The starting design is a nanobody that meets its target, a DUF1801 domain-containing protein from Anaerolineae, with all three CDR loops.

Target sequence: MSEKTQEVDEYLENLAPERQAALAKLRSLVFEVTPDAVETMKYRMPTYEYGDGVLCAFASQKHYMSLYMDTDIVEKHREELTGLSIGKSCIRFKKMDQLPLDTIKRMLEETAQMRRSAV

Starting nanobody: DVQLVESGGGLVQAGGSLGLSCAASGTTFDFIVVGWYRQAPGKQREMVATSIDPDSTNYADSAKGRFTISRDNAKNTVYLQMNSLKPEDTAVYYCNYDNLGRPRGDSNYWGQGTQVTVSS

Numbering runs sequentially along each chain, without an antibody scheme. CDR1 reaches the target's Tyr43, Lys88 and Ser89, CDR2 lies against its Arg44, Gln61, Tyr64 and Tyr68, and CDR3 spans its Lys42, Glu49, Thr71 and Asp72. All structures and effects here are computed, not measured. Each trial changes one nanobody residue in the baseline, the best design so far.

## Trial 1: Ser56Asn

What does Ser56Asn do in CDR2? The design ranks better and becomes the baseline. Serine and asparagine both hydrogen-bond to the target's Gln61, but the longer amide also packs against it, which probably explains the gain.

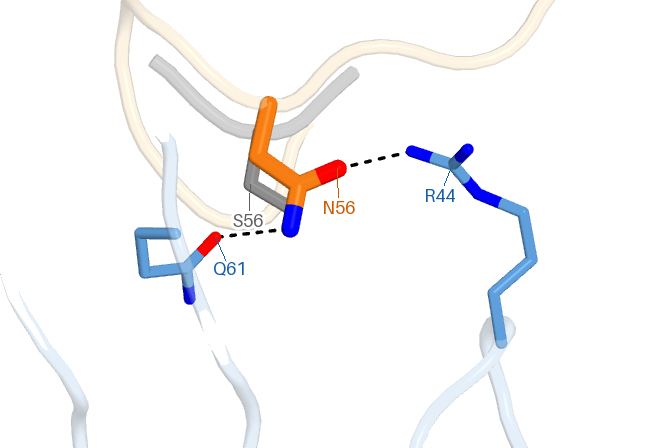
Ser56Asn near the target's Arg44 and Gln61, with the old side chain gray, the new one orange and target residues blue. In every panel, a dashed line is a polar contact in that particular model; the text counts only contacts that most of the models share.

## Trial 2: Asp98Trp

How does Asp98Trp fare in CDR3? Computed binding drops sharply. Aspartate forms a salt bridge with the target's Lys42 and a hydrogen bond with its Tyr43, whereas tryptophan only grazes Tyr43. Bulk appears to be no substitute for a well-placed negative charge.

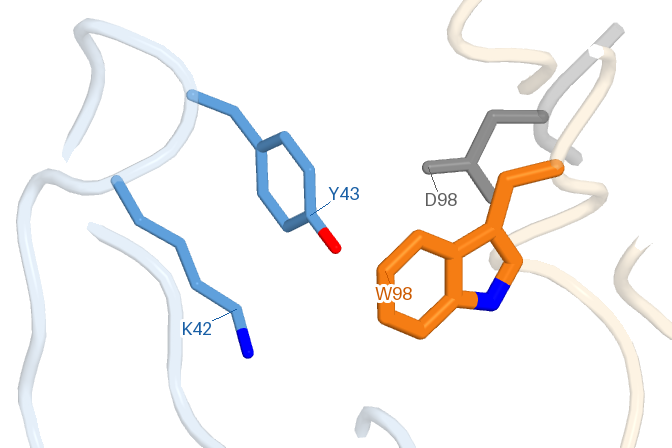
Asp98Trp beside the target's Lys42 and Tyr43.

## Trial 3: Gly101His

What follows from Gly101His in CDR3? The predicted effect is strongly negative. Glycine's backbone hydrogen-bonds to the target's Thr71. Histidine gives that up for contacts with the target's Met69, Asp70 and Ser89, suggesting that a side chain obstructs the close backbone approach.

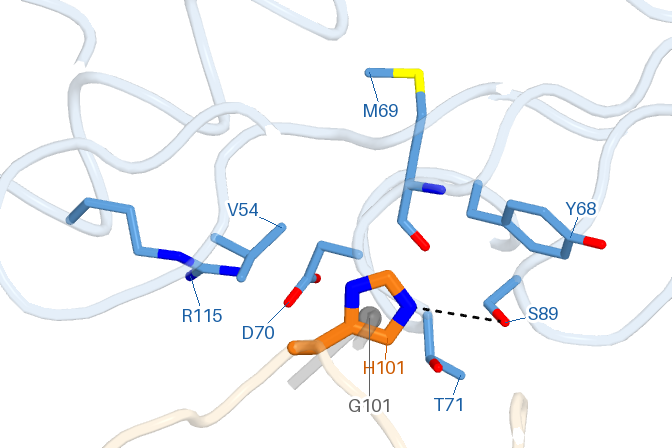
Gly101His among the target's Met69, Asp70, Thr71 and Ser89.

## Trial 4: Asp30Tyr

How does Asp30Tyr in CDR1 compare? It underperforms in silico. Aspartate only brushes the target's Lys88 in this baseline, while tyrosine packs against it. The contacts do not explain the decline, though losing a negative charge near lysine may matter.

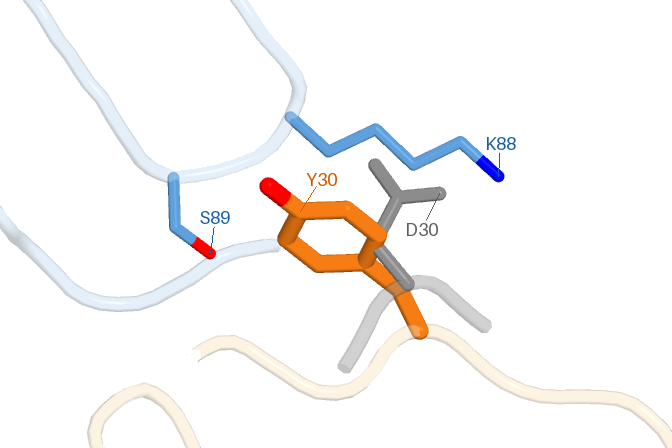
Asp30Tyr by the target's Lys88 and Ser89, with the old binder overlaid on the new pose.

## Trial 5: Arg104Trp

What is the effect of Arg104Trp in CDR3? The design ranks worse. Tryptophan keeps the backbone hydrogen bond to the target's Asp52 and packs on its Glu49 and Gly53. However, arginine's salt bridge to Glu49 disappears, and leaving that acid without a polar partner is the likely cost.

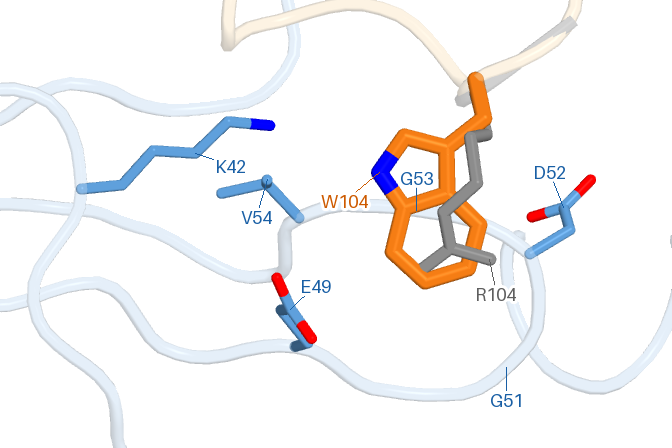
Arg104Trp near the target's Glu49, Asp52 and Gly53.

## Trial 6: Gly101Glu

Where does Gly101Glu lead? Computed binding goes down. Glutamate makes its own hydrogen bonds to the target's Thr71, but glycine's backbone pairing is lost and the pose shifts. The new charge also sits near the target's Asp70, probably adding repulsion to crowding.

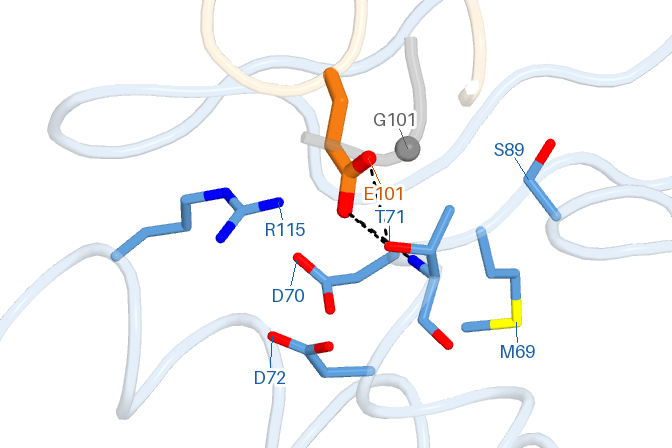
Gly101Glu beside the target's Asp70 and Thr71.

## Trial 7: Asp53Gly

What happens with Asp53Gly in CDR2? The change is predicted to be deleterious. Aspartate hydrogen-bonds to the target's Tyr64, while glycine makes no lasting contact. The side chain seems to help anchor this loop.

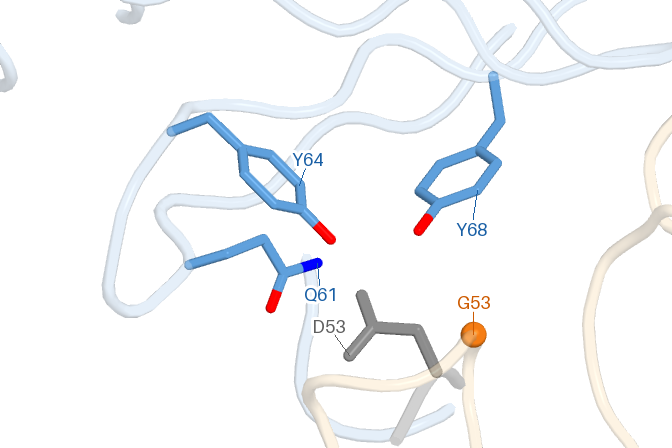
Asp53Gly near the target's Gln61, Tyr64 and Tyr68.

## Trial 8: Asn99Lys

How does Asn99Lys play out in CDR3? The predicted effect is negative. Asparagine lightly touches the target's Thr71 and Ser89, and lysine only Ser89. Although the binder's Arg102 gains a salt bridge to the target's Asp70, nearby Gly101 loses a hydrogen bond to Thr71, so the harm may be indirect.

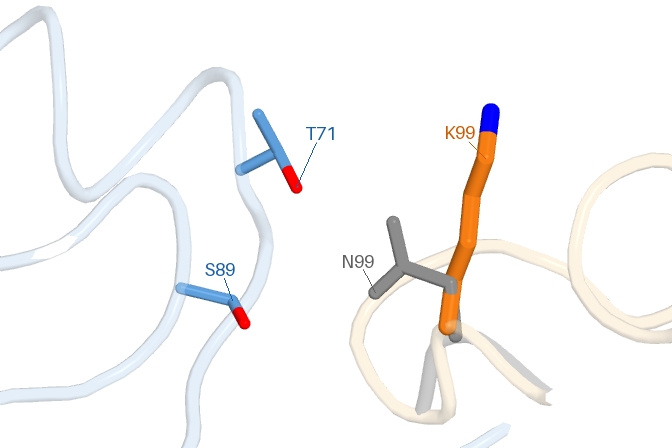
Asn99Lys by the target's Thr71 and Ser89.

## Trial 9: Asn58Ile

What does Asn58Ile bring to CDR2? It ranks worse. Isoleucine packs against the target's Tyr43 and Arg44 but cannot keep asparagine's hydrogen bond to Arg44. A purely aliphatic side chain may be a poor partner for that arginine.

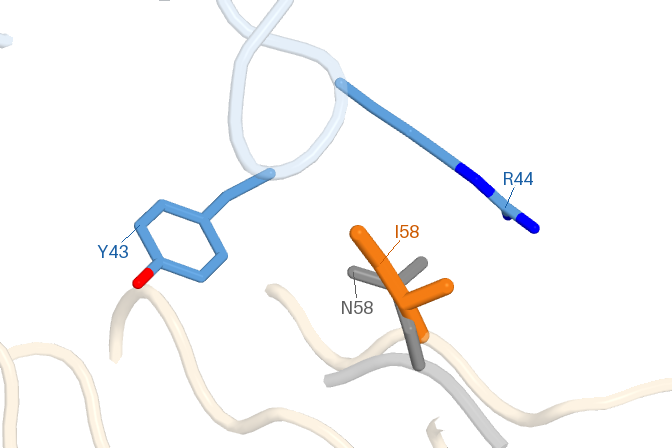
Asn58Ile against the target's Tyr43 and Arg44.

## Trial 10: Asn58Tyr

And how does Asn58Tyr do? It outperforms the baseline in silico and replaces it. Tyrosine also trades the hydrogen bond for packing on the target's Tyr43 and Arg44, but an aromatic ring plausibly suits arginine's flat, charged group better than isoleucine does. The backbone of the binder's Ile52 also gains a hydrogen bond to the target's Tyr68.

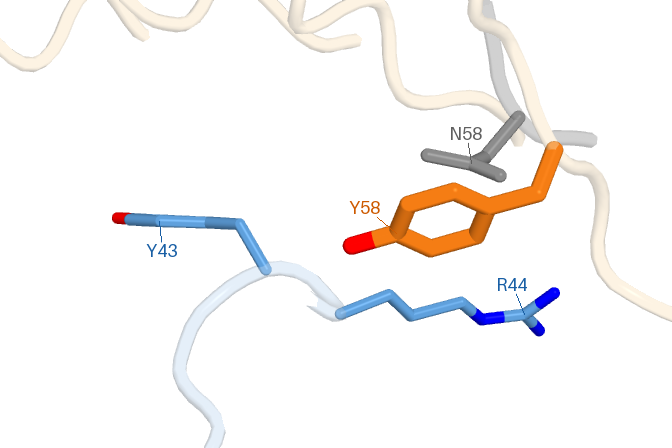
Asn58Tyr against the target's Tyr43 and Arg44.

## Trial 11: Val33Ile

What comes of Val33Ile in CDR1? It is predicted to be neutral, so valine stays. Both pack on the target's Tyr43, and isoleucine also reaches its Met45. The binder's Asp30 loses contact with the target's Lys88, perhaps cancelling that gain.

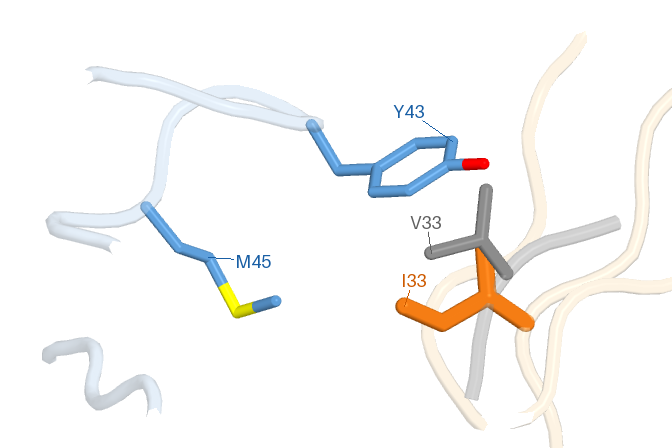
Val33Ile beside the target's Tyr43 and Met45.

## Trial 12: Asp30Asn

How does the design respond to Asp30Asn? Computed binding falls. In this baseline, aspartate hydrogen-bonds to the backbone of the target's Lys88 and Ser89, while asparagine instead rests against its Thr71. Since the two are similar in size, charge probably matters at this loop.

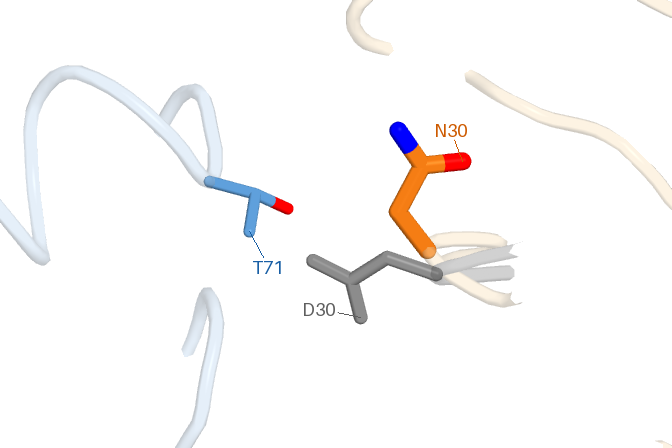
Asp30Asn near the target's Thr71, with the old binder overlaid on the new pose.

## Trial 13: Arg104Tyr

What difference does Arg104Tyr make? The design ranks about the same, and arginine is kept. Tyrosine replaces the salt bridge to the target's Glu49 with a hydrogen bond and retains the contacts with its Asp52 and Gly53. Set beside tryptophan, this suggests that Glu49 needs a polar partner, though not necessarily a charged one.

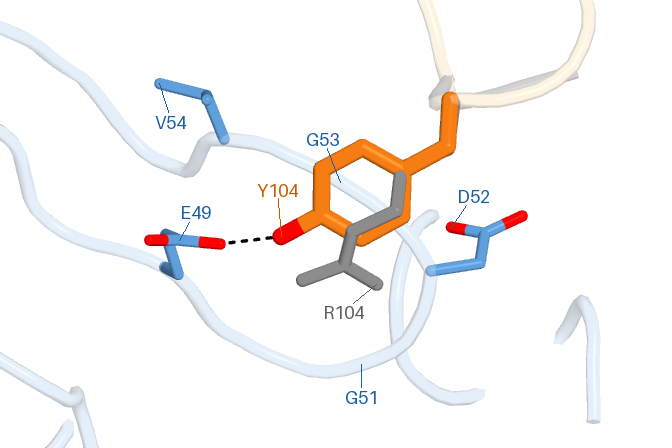
Arg104Tyr near the target's Glu49, Asp52 and Gly53.

## Trial 14: Tyr58Ser

What is the result of Tyr58Ser? The design underperforms in silico. Tyrosine's packing on the target's Tyr43 and Arg44 shrinks to a glancing touch on Arg44. Serine is polar but apparently too short to engage the arginine.

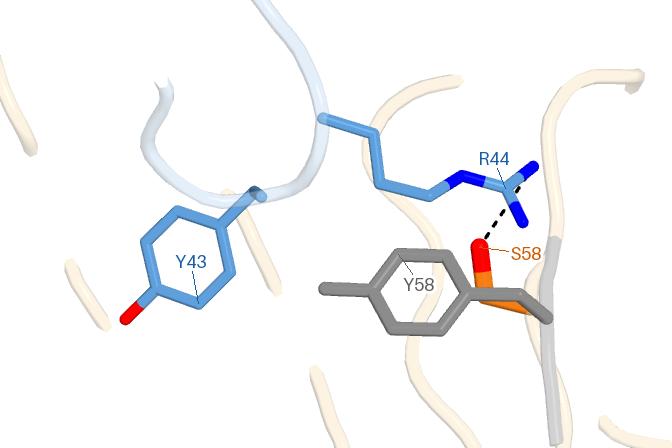
Tyr58Ser by the target's Tyr43 and Arg44.

## Trial 15: Pro103Ile

How does Pro103Ile affect the design? This CDR3 change is predicted to be deleterious. Proline packs on the target's Arg115, whereas isoleucine just skims its Asp52, and the pose shifts. Proline's rigid ring may hold the loop in a useful shape.

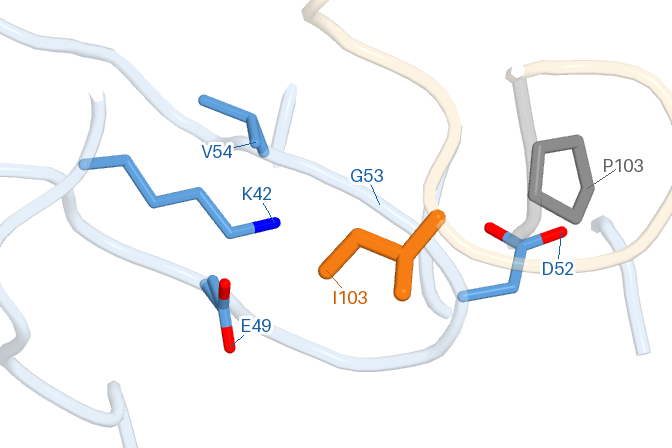
Pro103Ile near the target's Glu49, Asp52 and Val54, with the old binder overlaid on the new pose.

## Trial 16: Asp53Gln

Where does Asp53Gln rank? It ranks far worse. Aspartate here hydrogen-bonds to the target's Tyr64 and forms a salt bridge with its Arg92. With glutamine both go, leaving backbone hydrogen bonds to the target's Gln61 and Tyr68. Taken with the glycine result, this points to a preference for a short acid.

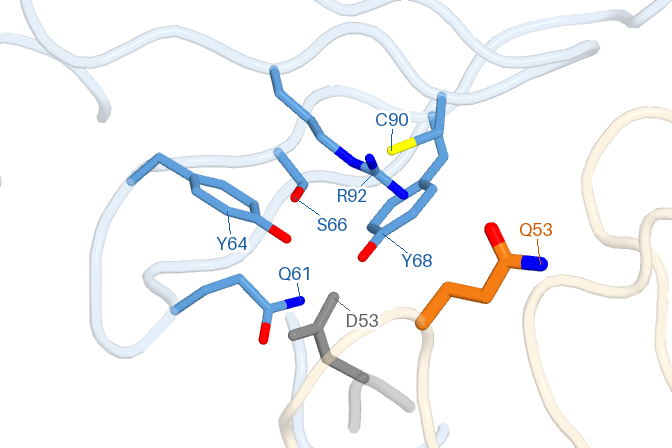
Asp53Gln among the target's Gln61, Tyr64, Tyr68 and Arg92.

## Trial 17: Phe31Gly

What does Phe31Gly do in CDR1? Computed binding goes up, making this the baseline. Phenylalanine has no consistent target contact, and glycine makes only faint ones. Removing the ring seems to let the loop settle differently: the binder's Asp30 pairs backbones with the target's Lys88 and takes over the Arg92 salt bridge from Asp53, while the binder's Ile32 packs on Lys88.

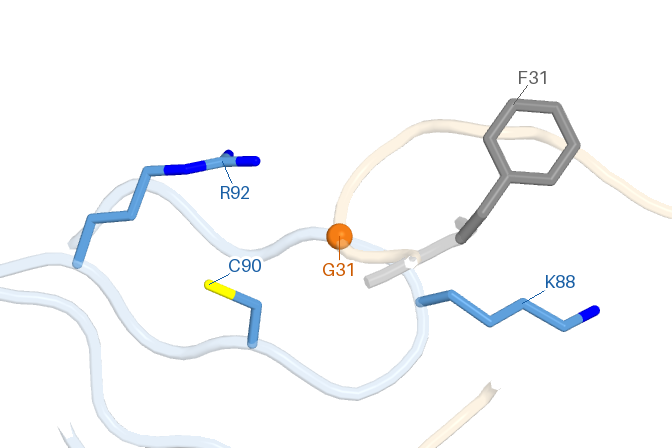
Phe31Gly near the target's Lys88, Cys90 and Arg92, with the old binder overlaid on the new pose.

## Trial 18: Tyr58Asp

How does Tyr58Asp compare? The predicted effect is neutral, so tyrosine remains. Aspartate loses the packing on the target's Tyr43 but forms a salt bridge with its Arg44. An acid and an aromatic ring appear to be comparable ways of engaging that arginine.

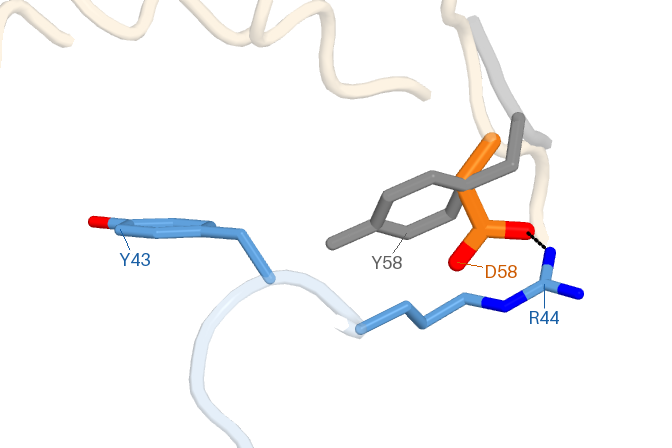
Tyr58Asp beside the target's Tyr43 and Arg44.

## The resulting design

The best design carries Phe31Gly, Ser56Asn and Asn58Tyr. It ranks far better than the start, and its interface is predicted with confidence.

Final nanobody: DVQLVESGGGLVQAGGSLGLSCAASGTTFDGIVVGWYRQAPGKQREMVATSIDPDNTYYADSAKGRFTISRDNAKNTVYLQMNSLKPEDTAVYYCNYDNLGRPRGDSNYWGQGTQVTVSS

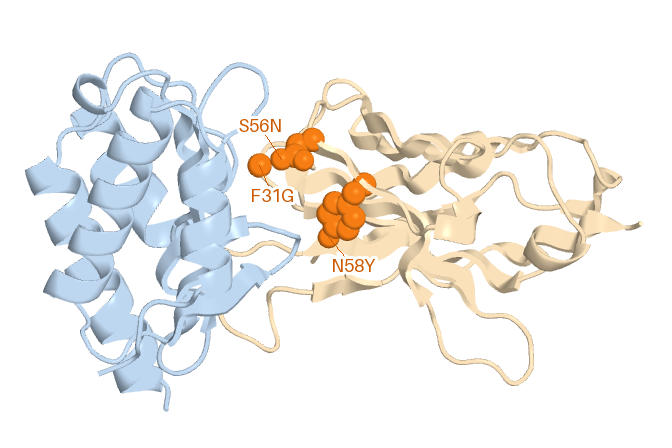
The final complex, with the target pale blue, the binder pale orange and the side chains that differ from the start as orange spheres.

## What this target wants

The predictions favor aspartates at three binder positions: 98 for the target's Lys42 and Tyr43, 53 for its Tyr64, and 30 for its Lys88 loop and Arg92. In CDR3, they favor Gly101 for backbone pairing with the target's Thr71, flanked by Asn99 and Pro103, and arginine or tyrosine at 104 as a polar partner for the target's Glu49.

In CDR2, the models prefer asparagine at 56 against the target's Gln61, and tyrosine or aspartate at 58 against its Arg44. In CDR1, they favor glycine over phenylalanine at 31 and accept valine or isoleucine at 33, which joins the binder's Ile52 and Leu100 in packing around the target's Tyr43.

The predictions argue against removing the three acids, adding a side chain at 101, or leaving Arg44 with an aliphatic or very small partner. Above all, they disfavor trading a well-matched polar interaction for bulk alone.